# Shaping a minibinder for an iron-molybdenum cofactor biosynthesis domain

The target is a dinitrogenase iron-molybdenum cofactor biosynthesis domain-containing protein, and the sequence used here may represent just one domain of it. The binding site spreads across strands, nearby loops and helical segments, mixing nonpolar side chains with polar and charged ones.

Target sequence: MICMKVCIPTRDNNGMEGAVEQHFGKALTYTILDTNSGEIFVVPNTSEHMGGVELPPELLRKYGVEIMLCAGLGYRAVKMFESYGIDVFVGAGGTVQDAVEAWKANQLHSASAENTCAEHDHHNHHH

The starting design is a helical minibinder of 65 residues: EDFFDRAAREHGFSEDERSRFARPYRRMLRRARRRGLSPEQIERLKESFVEFMLHMREMRRRRQQ

Predicted complex (target, then binder):
Amino acid sequence: MICMKVCIPTRDNNGMEGAVEQHFGKALTYTILDTNSGEIFVVPNTSEHMGGVELPPELLRKYGVEIMLCAGLGYRAVKMFESYGIDVFVGAGGTVQDAVEAWKANQLHSASAENTCAEHDHHNHHH
Amino acid sequence: EDFFDRAAREHGFSEDERSRFARPYRRMLRRARRRGLSPEQIERLKESFVEFMLHMREMRRRRQQ
Repeated sequence: MICMKVCIPTRDNNGMEGAVEQHFGKALTYTILDTNSGEIFVVPNTSEHMGGVELPPELLRKYGVEIMLCAGLGYRAVKMFESYGIDVFVGAGGTVQDAVEAWKANQLHSASAENTCAEHDHHNHHH
Repeated sequence: EDFFDRAAREHGFSEDERSRFARPYRRMLRRARRRGLSPEQIERLKESFVEFMLHMREMRRRRQQ
């Protein structure tokens, strides 16, 4: 079984009960869960206005994050995370626990699949 | 005494570390208060920030090692 660290942008520091942030850029924190050990680490979001603090994808990659679970994320940001080897899933809500359970149950959508579906402006994928 | 200054002293954070993180720390707290986080949530955020600084120091030491 693959040991993965999963990251959820959050509004607070409340571990598995933390509230998923609906607007990615407004997240106060990133909650990182090691899915094998159950360890949780909460990282303050310092990237927006901080000289000398690394950008979120690079920083998260250093923590070993491979998966991002969020409510939504723009295509440019998704591409940036993917370039650091972080796969993005969208549709997360509720608590961190809720997001992780939804992801494990395959109820969230891969942003790469969403990008492909977004190219259906003219329904070319339903032919 | 301010929590950030006490934590920095207790953990031996350098002047460089303190100056890099002092403004981000205060901004985080302002954002949290504006959102209406409870005093308990604020205290947990403060502790989180110190843990984050400790992790950043550890990662820098490993990179330089």

The binder meets the target through its second and third helices and the loop between them. Each trial makes one change to the baseline, meaning the best design so far. All structures and binding effects described here are computed by a model, not measured.

## The middle of helix 3

Trial 1 puts aspartate in place of the binder's Ser48, and predicted affinity increases. The serine forms a hydrogen bond with target Asn13, whereas the aspartate only grazes Asn13, Val42 and Pro44 on the target.

That local exchange hardly explains a gain, but other contacts shift too. Binder Ala32 settles against target Leu28 as binder Arg35 leaves it, and Arg35 gains a hydrogen bond to the backbone of target Arg11. The backbone of binder Gln41 bonds to target Asn13, while binder Arg44 loses its hydrogen bonds there. The benefit may come from this wider adjustment. Asp48 is carried forward.

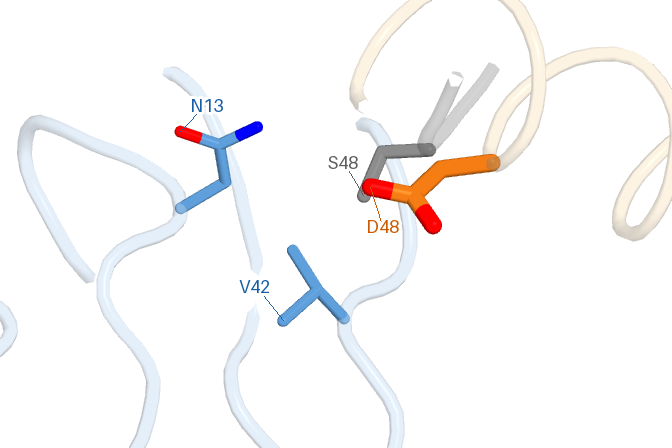
Aspartate in place of Ser48 near target Asn13 and Val42, with the old side chain in gray, the new one in orange and target residues in blue. These views use one predicted model apiece and draw its polar contacts as dashes; only those that persist from model to model count as bonds in the text.

## Helix 2 and the connecting loop

In trial 2, tyrosine in place of Arg31 scores below the baseline. This helix 2 arginine donates a hydrogen bond to the backbone of target Lys26 and lies against target Leu28. Tyrosine gives up both for a contact with target Met50, and a salt bridge between binder Arg27 and target Glu48 also disappears. A rigid ring probably cannot reach the target backbone as the long, flexible arginine does. Arg31 stays.

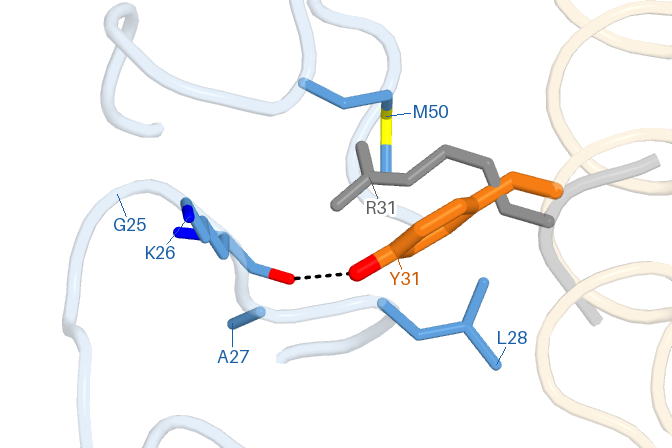
Tyrosine in place of Arg31, with target Lys26, Ala27, Leu28 and Met50.

Trial 3 tries aspartate in place of Leu37, in the binder's loop, and comes out far behind in the prediction. The leucine rests against target Asp12. The variant cannot be placed on the target with confidence, so its contacts are unknown. A plausible reading is that the change removes nonpolar packing and brings one negative charge up to another. The baseline keeps Leu37.

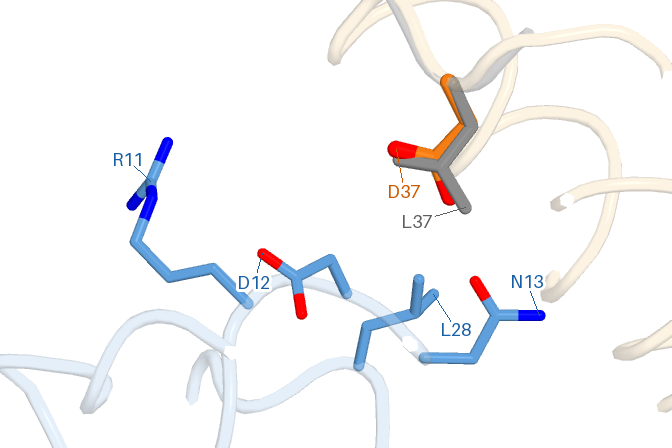
Aspartate in place of Leu37, overlaid on the earlier design's pose beside target Arg11, Asp12, Asn13 and Leu28.

## Along helix 3

With tyrosine in place of Phe52, trial 4 leaves predicted affinity about the same. Either ring sits against target Val43, Pro44, Thr46 and Leu59, so the added hydroxyl seems to be accommodated without offering much. Elsewhere, binder Arg31 picks up target Met50 and binder Met59 picks up target Leu59, while the salt bridge from binder Arg27 to target Glu48 is lost. Phe52 is retained.

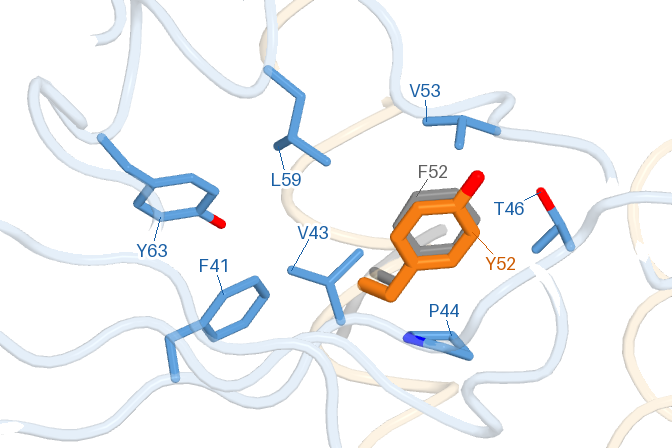
Tyrosine in place of Phe52, among target residues including Val43, Pro44, Thr46 and Leu59.

Trial 5 introduces glutamate in place of Arg63 and scores level with the baseline. Near the end of helix 3, the arginine only brushes target Lys62, while glutamate forms a salt bridge with it. Pairing opposite charges looks attractive, but an exposed salt bridge often earns little because water already solvates both partners well. The loss of the bridge between binder Arg27 and target Glu48 could also offset it. The change is not kept.

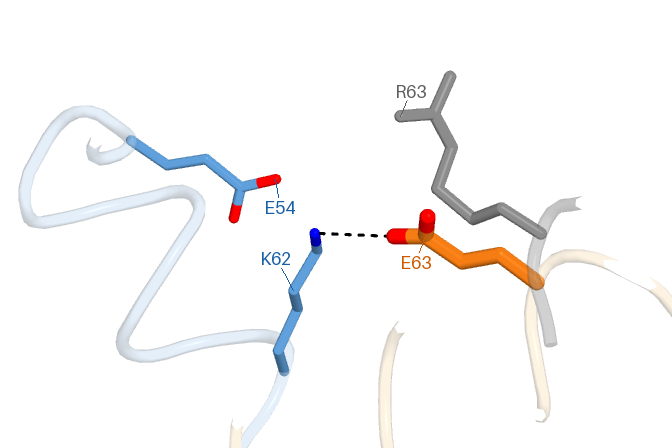
Glutamate in place of Arg63, with target Glu54 and Lys62.

Asparagine in place of Glu58, in trial 6, makes no appreciable difference to the prediction. Neither side chain keeps up a contact with the target, which probably explains why removing this charge from helix 3 matters so little. Glu58 remains.

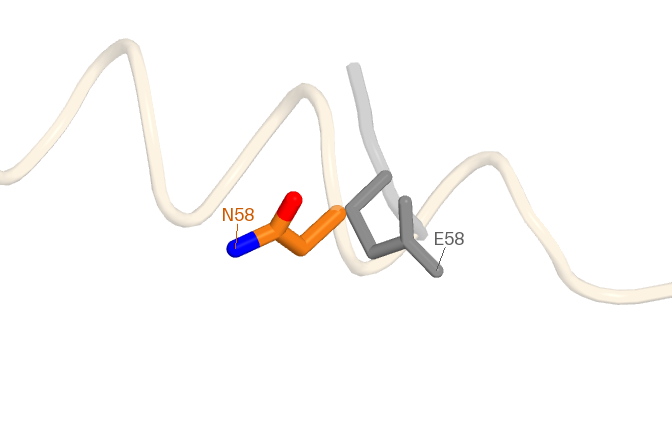
Asparagine in place of Glu58, with no target residue near enough to be drawn.

Trial 7 puts asparagine in place of Phe49, and predicted affinity decreases sharply. The phenylalanine lies against target Pro44 and Thr46, whereas asparagine makes only glancing contact with the proline. Aromatic rings pack well against proline rings, and a small polar amide likely offers too little nonpolar surface to do the same job. Phe49 is kept.

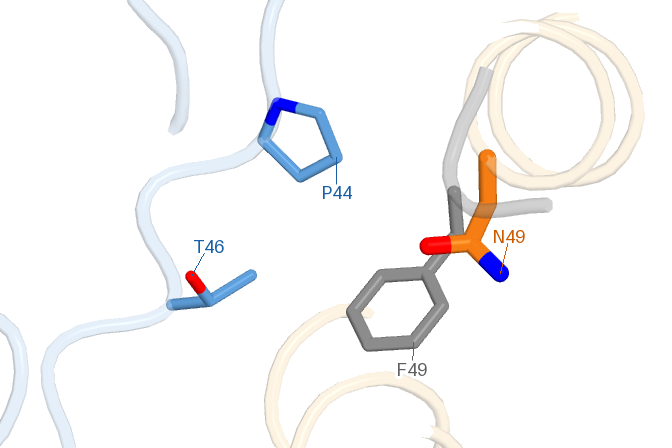
Asparagine in place of Phe49, beside target Pro44 and Thr46.

In trial 8, tryptophan in place of His55 comes out about even in the prediction. The histidine touches target Tyr63, and the larger indole extends that contact to target Phe41 and Leu59. The broader footprint brings no evident gain, and the contacts alone do not say why. The baseline is unchanged.

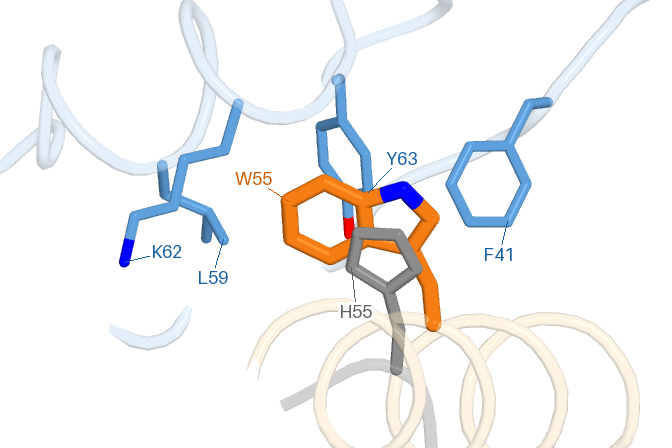
Tryptophan in place of His55, with target Phe41, Leu59, Lys62 and Tyr63.

Trial 9, arginine in place of Phe49, is strongly disfavored by the calculation. The ring that covers target Pro44 and Thr46 is gone, and no reliable bound arrangement emerges for the variant. Arginine has plenty of length, so reach alone appears insufficient. Its charged tip may be costly to bury against this uncharged patch. Phe49 again stays.

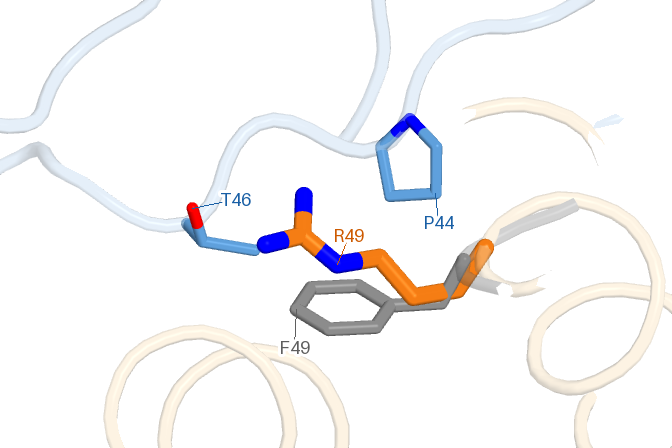
Arginine in place of Phe49, with target Pro44 and Thr46.

## Facing the target's strands and helix

Trial 10 places phenylalanine in place of Met28, on helix 2, and the design scores above the baseline. Methionine only skims target Leu28 and Pro44. The ring packs against both and also reaches target Thr29, which suggests that it fills the space over these strand residues more snugly.

Nearby, binder Arg31 gains a hydrogen bond to the backbone of target Asn45, and binder Pro24 meets target Val53. Binder Arg35 loses its bond to the backbone of target Arg11, and binder Phe52 lets go of target Thr46. Phe28 joins Asp48 in the baseline.

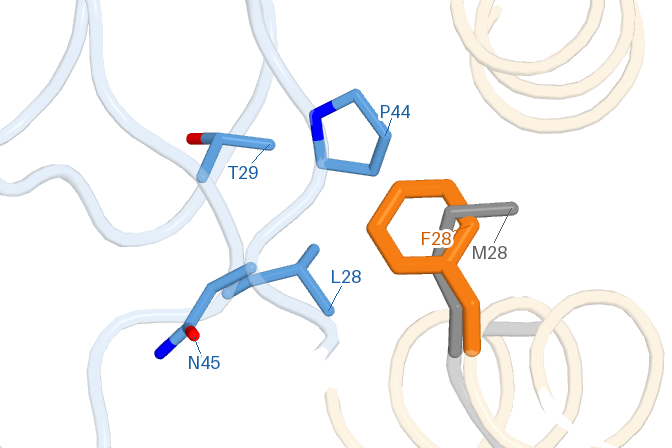
Phenylalanine in place of Met28, with target Leu28, Thr29, Pro44 and Asn45.

With phenylalanine in place of His55, trial 11 comes out ahead in the prediction. In the current baseline this helix 3 histidine contacts target Phe41 and Tyr63, while phenylalanine lies against target Lys62 and Tyr63. The contact between binder Pro24 and target Val53 drops away.

A nonpolar ring may suit the tyrosine and the hydrocarbon stem of the lysine better than a polar imidazole does. Since tryptophan brings no gain on the earlier baseline, shape probably counts as well. Phe55 is carried forward with Phe28 and Asp48.

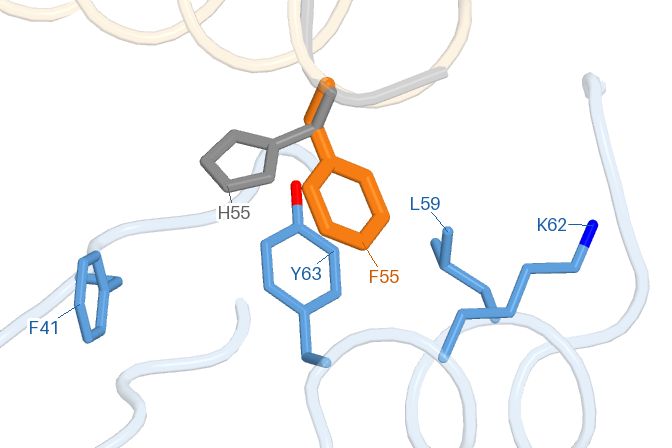
Phenylalanine in place of His55, with target Phe41, Leu59, Lys62 and Tyr63.

## The arginines of helix 2

Trial 12 puts aspartate in place of Arg31, and predicted affinity is much lower. The arginine now forms hydrogen bonds to the backbones of target Lys26, Ala27 and Asn45. It also lies along target Leu28 and Glu48, making a salt bridge with the latter.

The model finds no trustworthy placement for the variant. Aspartate is short, has no side-chain hydrogen to donate when charged, and would be expected to repel target Glu48. Together with the tyrosine result, this points to a need for arginine's reach and polar tip. Arg31 is retained.

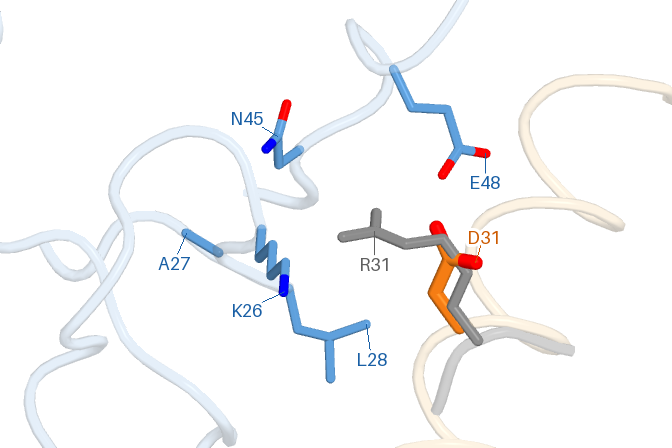
Aspartate in place of Arg31, overlaid on the earlier design's pose with target Lys26, Ala27, Leu28, Asn45 and Glu48.

Glutamine in place of Arg27, in trial 13, scores about the same as the baseline. Here the arginine has only a faint contact with target His49. Glutamine sits more fully against that residue, and binder Leu37 gains a contact with target Leu28. Although just one helical turn from Arg31, this position appears not to need its charge. The change is not adopted.

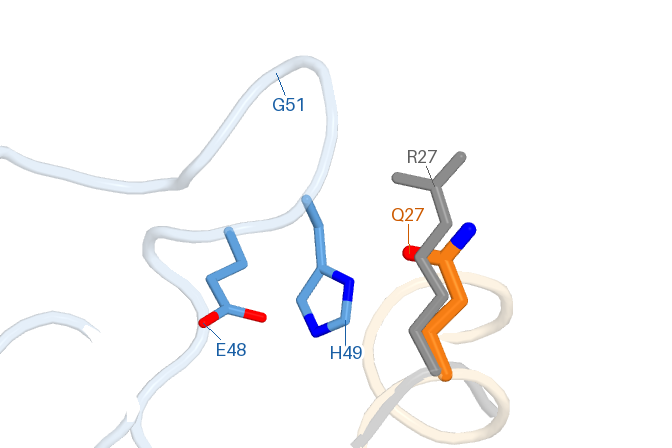
Glutamine in place of Arg27, near target Glu48, His49 and Gly51.

## The aromatic side chains of both helices

In trial 14, isoleucine in place of Phe49 scores far below the baseline. The ring's packing against target Pro44 and Thr46 dwindles to a light touch on the proline. Binder Tyr25 now contacts both residues, apparently without making up the loss. Binder Phe28 trades target Thr29 for Asn45, binder Arg31 loses its bond to the backbone of target Lys26, and binder Arg35 is no longer close to target Arg11.

Polar, charged and aliphatic replacements have all fallen far behind, so the broad, flat ring itself seems to matter. Phe49 stays.

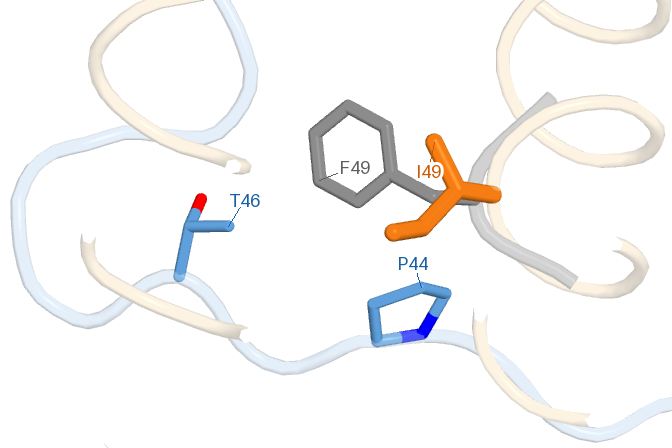
Isoleucine in place of Phe49, beside target Pro44 and Thr46.

Trial 15 tries leucine in place of Phe55, and predicted affinity decreases steeply. Leucine keeps the contact with target Tyr63 but loses the one with Lys62. Elsewhere, binder Leu37 meets target Leu28, and binder Arg63 forms a salt bridge with target Glu58. Being nonpolar is apparently not enough, and the smaller, branched side chain may be unable to span the surface that the phenyl ring covers. The baseline keeps Phe55.

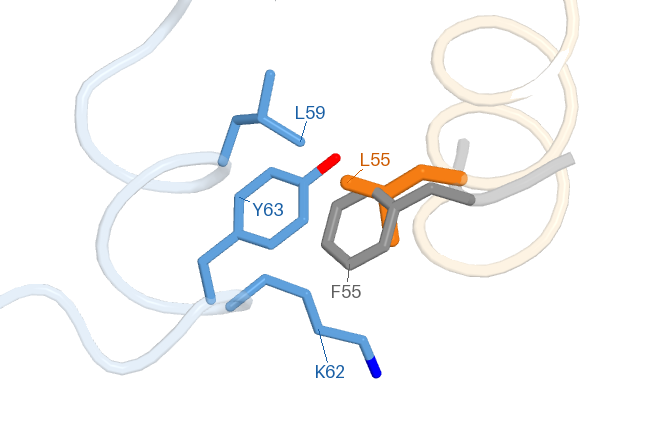
Leucine in place of Phe55, with target Leu59, Lys62 and Tyr63.

With isoleucine in place of Phe28, trial 16 leaves predicted affinity essentially unchanged. Isoleucine holds on to target Leu28 and Pro44 but not Thr29. Binder Arg35 gains packing and a backbone hydrogen bond with target Arg11, binder Leu37 reaches target Leu28, and binder Leu45 parts from target Asn13.

Both isoleucine and phenylalanine pack against the residues that methionine only skims, so close nonpolar contact may matter more here than aromatic character. Phe28 remains.

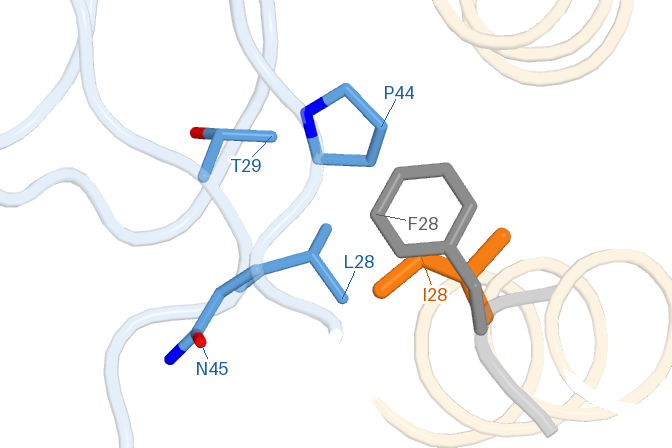
Isoleucine in place of Phe28, with target Leu28, Thr29, Pro44 and Asn45.

## The whole interface

The best design overall has phenylalanine in place of Met28, aspartate in place of Ser48 and phenylalanine in place of His55. Its predicted affinity is far higher than that of the starting design, and its interface is modelled with confidence.

Final sequence: EDFFDRAAREHGFSEDERSRFARPYRRFLRRARRRGLSPEQIERLKEDFVEFMLFMREMRRRRQQ

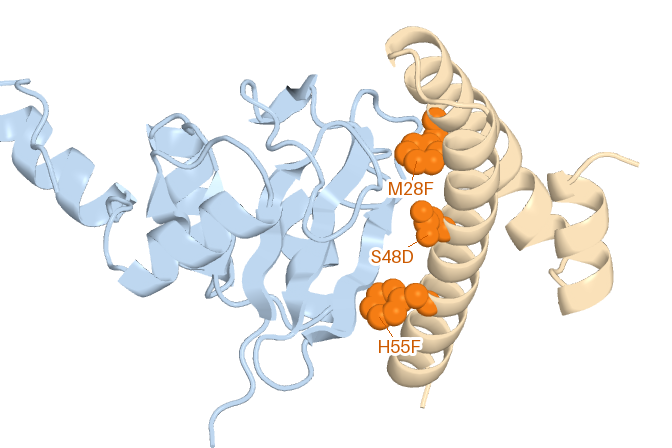
The final complex, with the target in pale blue, the binder in pale orange and the side chains that differ from the start as orange spheres.

The predictions favor a binder that lays nonpolar side chains across the target's strands and onto its helix. On helix 3, they prefer phenylalanine at position 49, over target Pro44 and Thr46, and at position 55, against target Lys62 and Tyr63. Position 52 accepts phenylalanine or tyrosine, and position 28 on helix 2 accepts phenylalanine or isoleucine.

Around that core, the calculation favors arginine at binder position 31, where it reaches the target backbone and Glu48, and leucine at position 37, beside target Asp12. It also prefers aspartate to serine at position 48, perhaps for indirect reasons. The changes tried at binder positions 27, 58 and 63 make little difference.

By these predictions, the things to avoid in the binder are aspartate at position 31 or 37, tyrosine at position 31, and giving up the phenyl ring at position 49 or 55.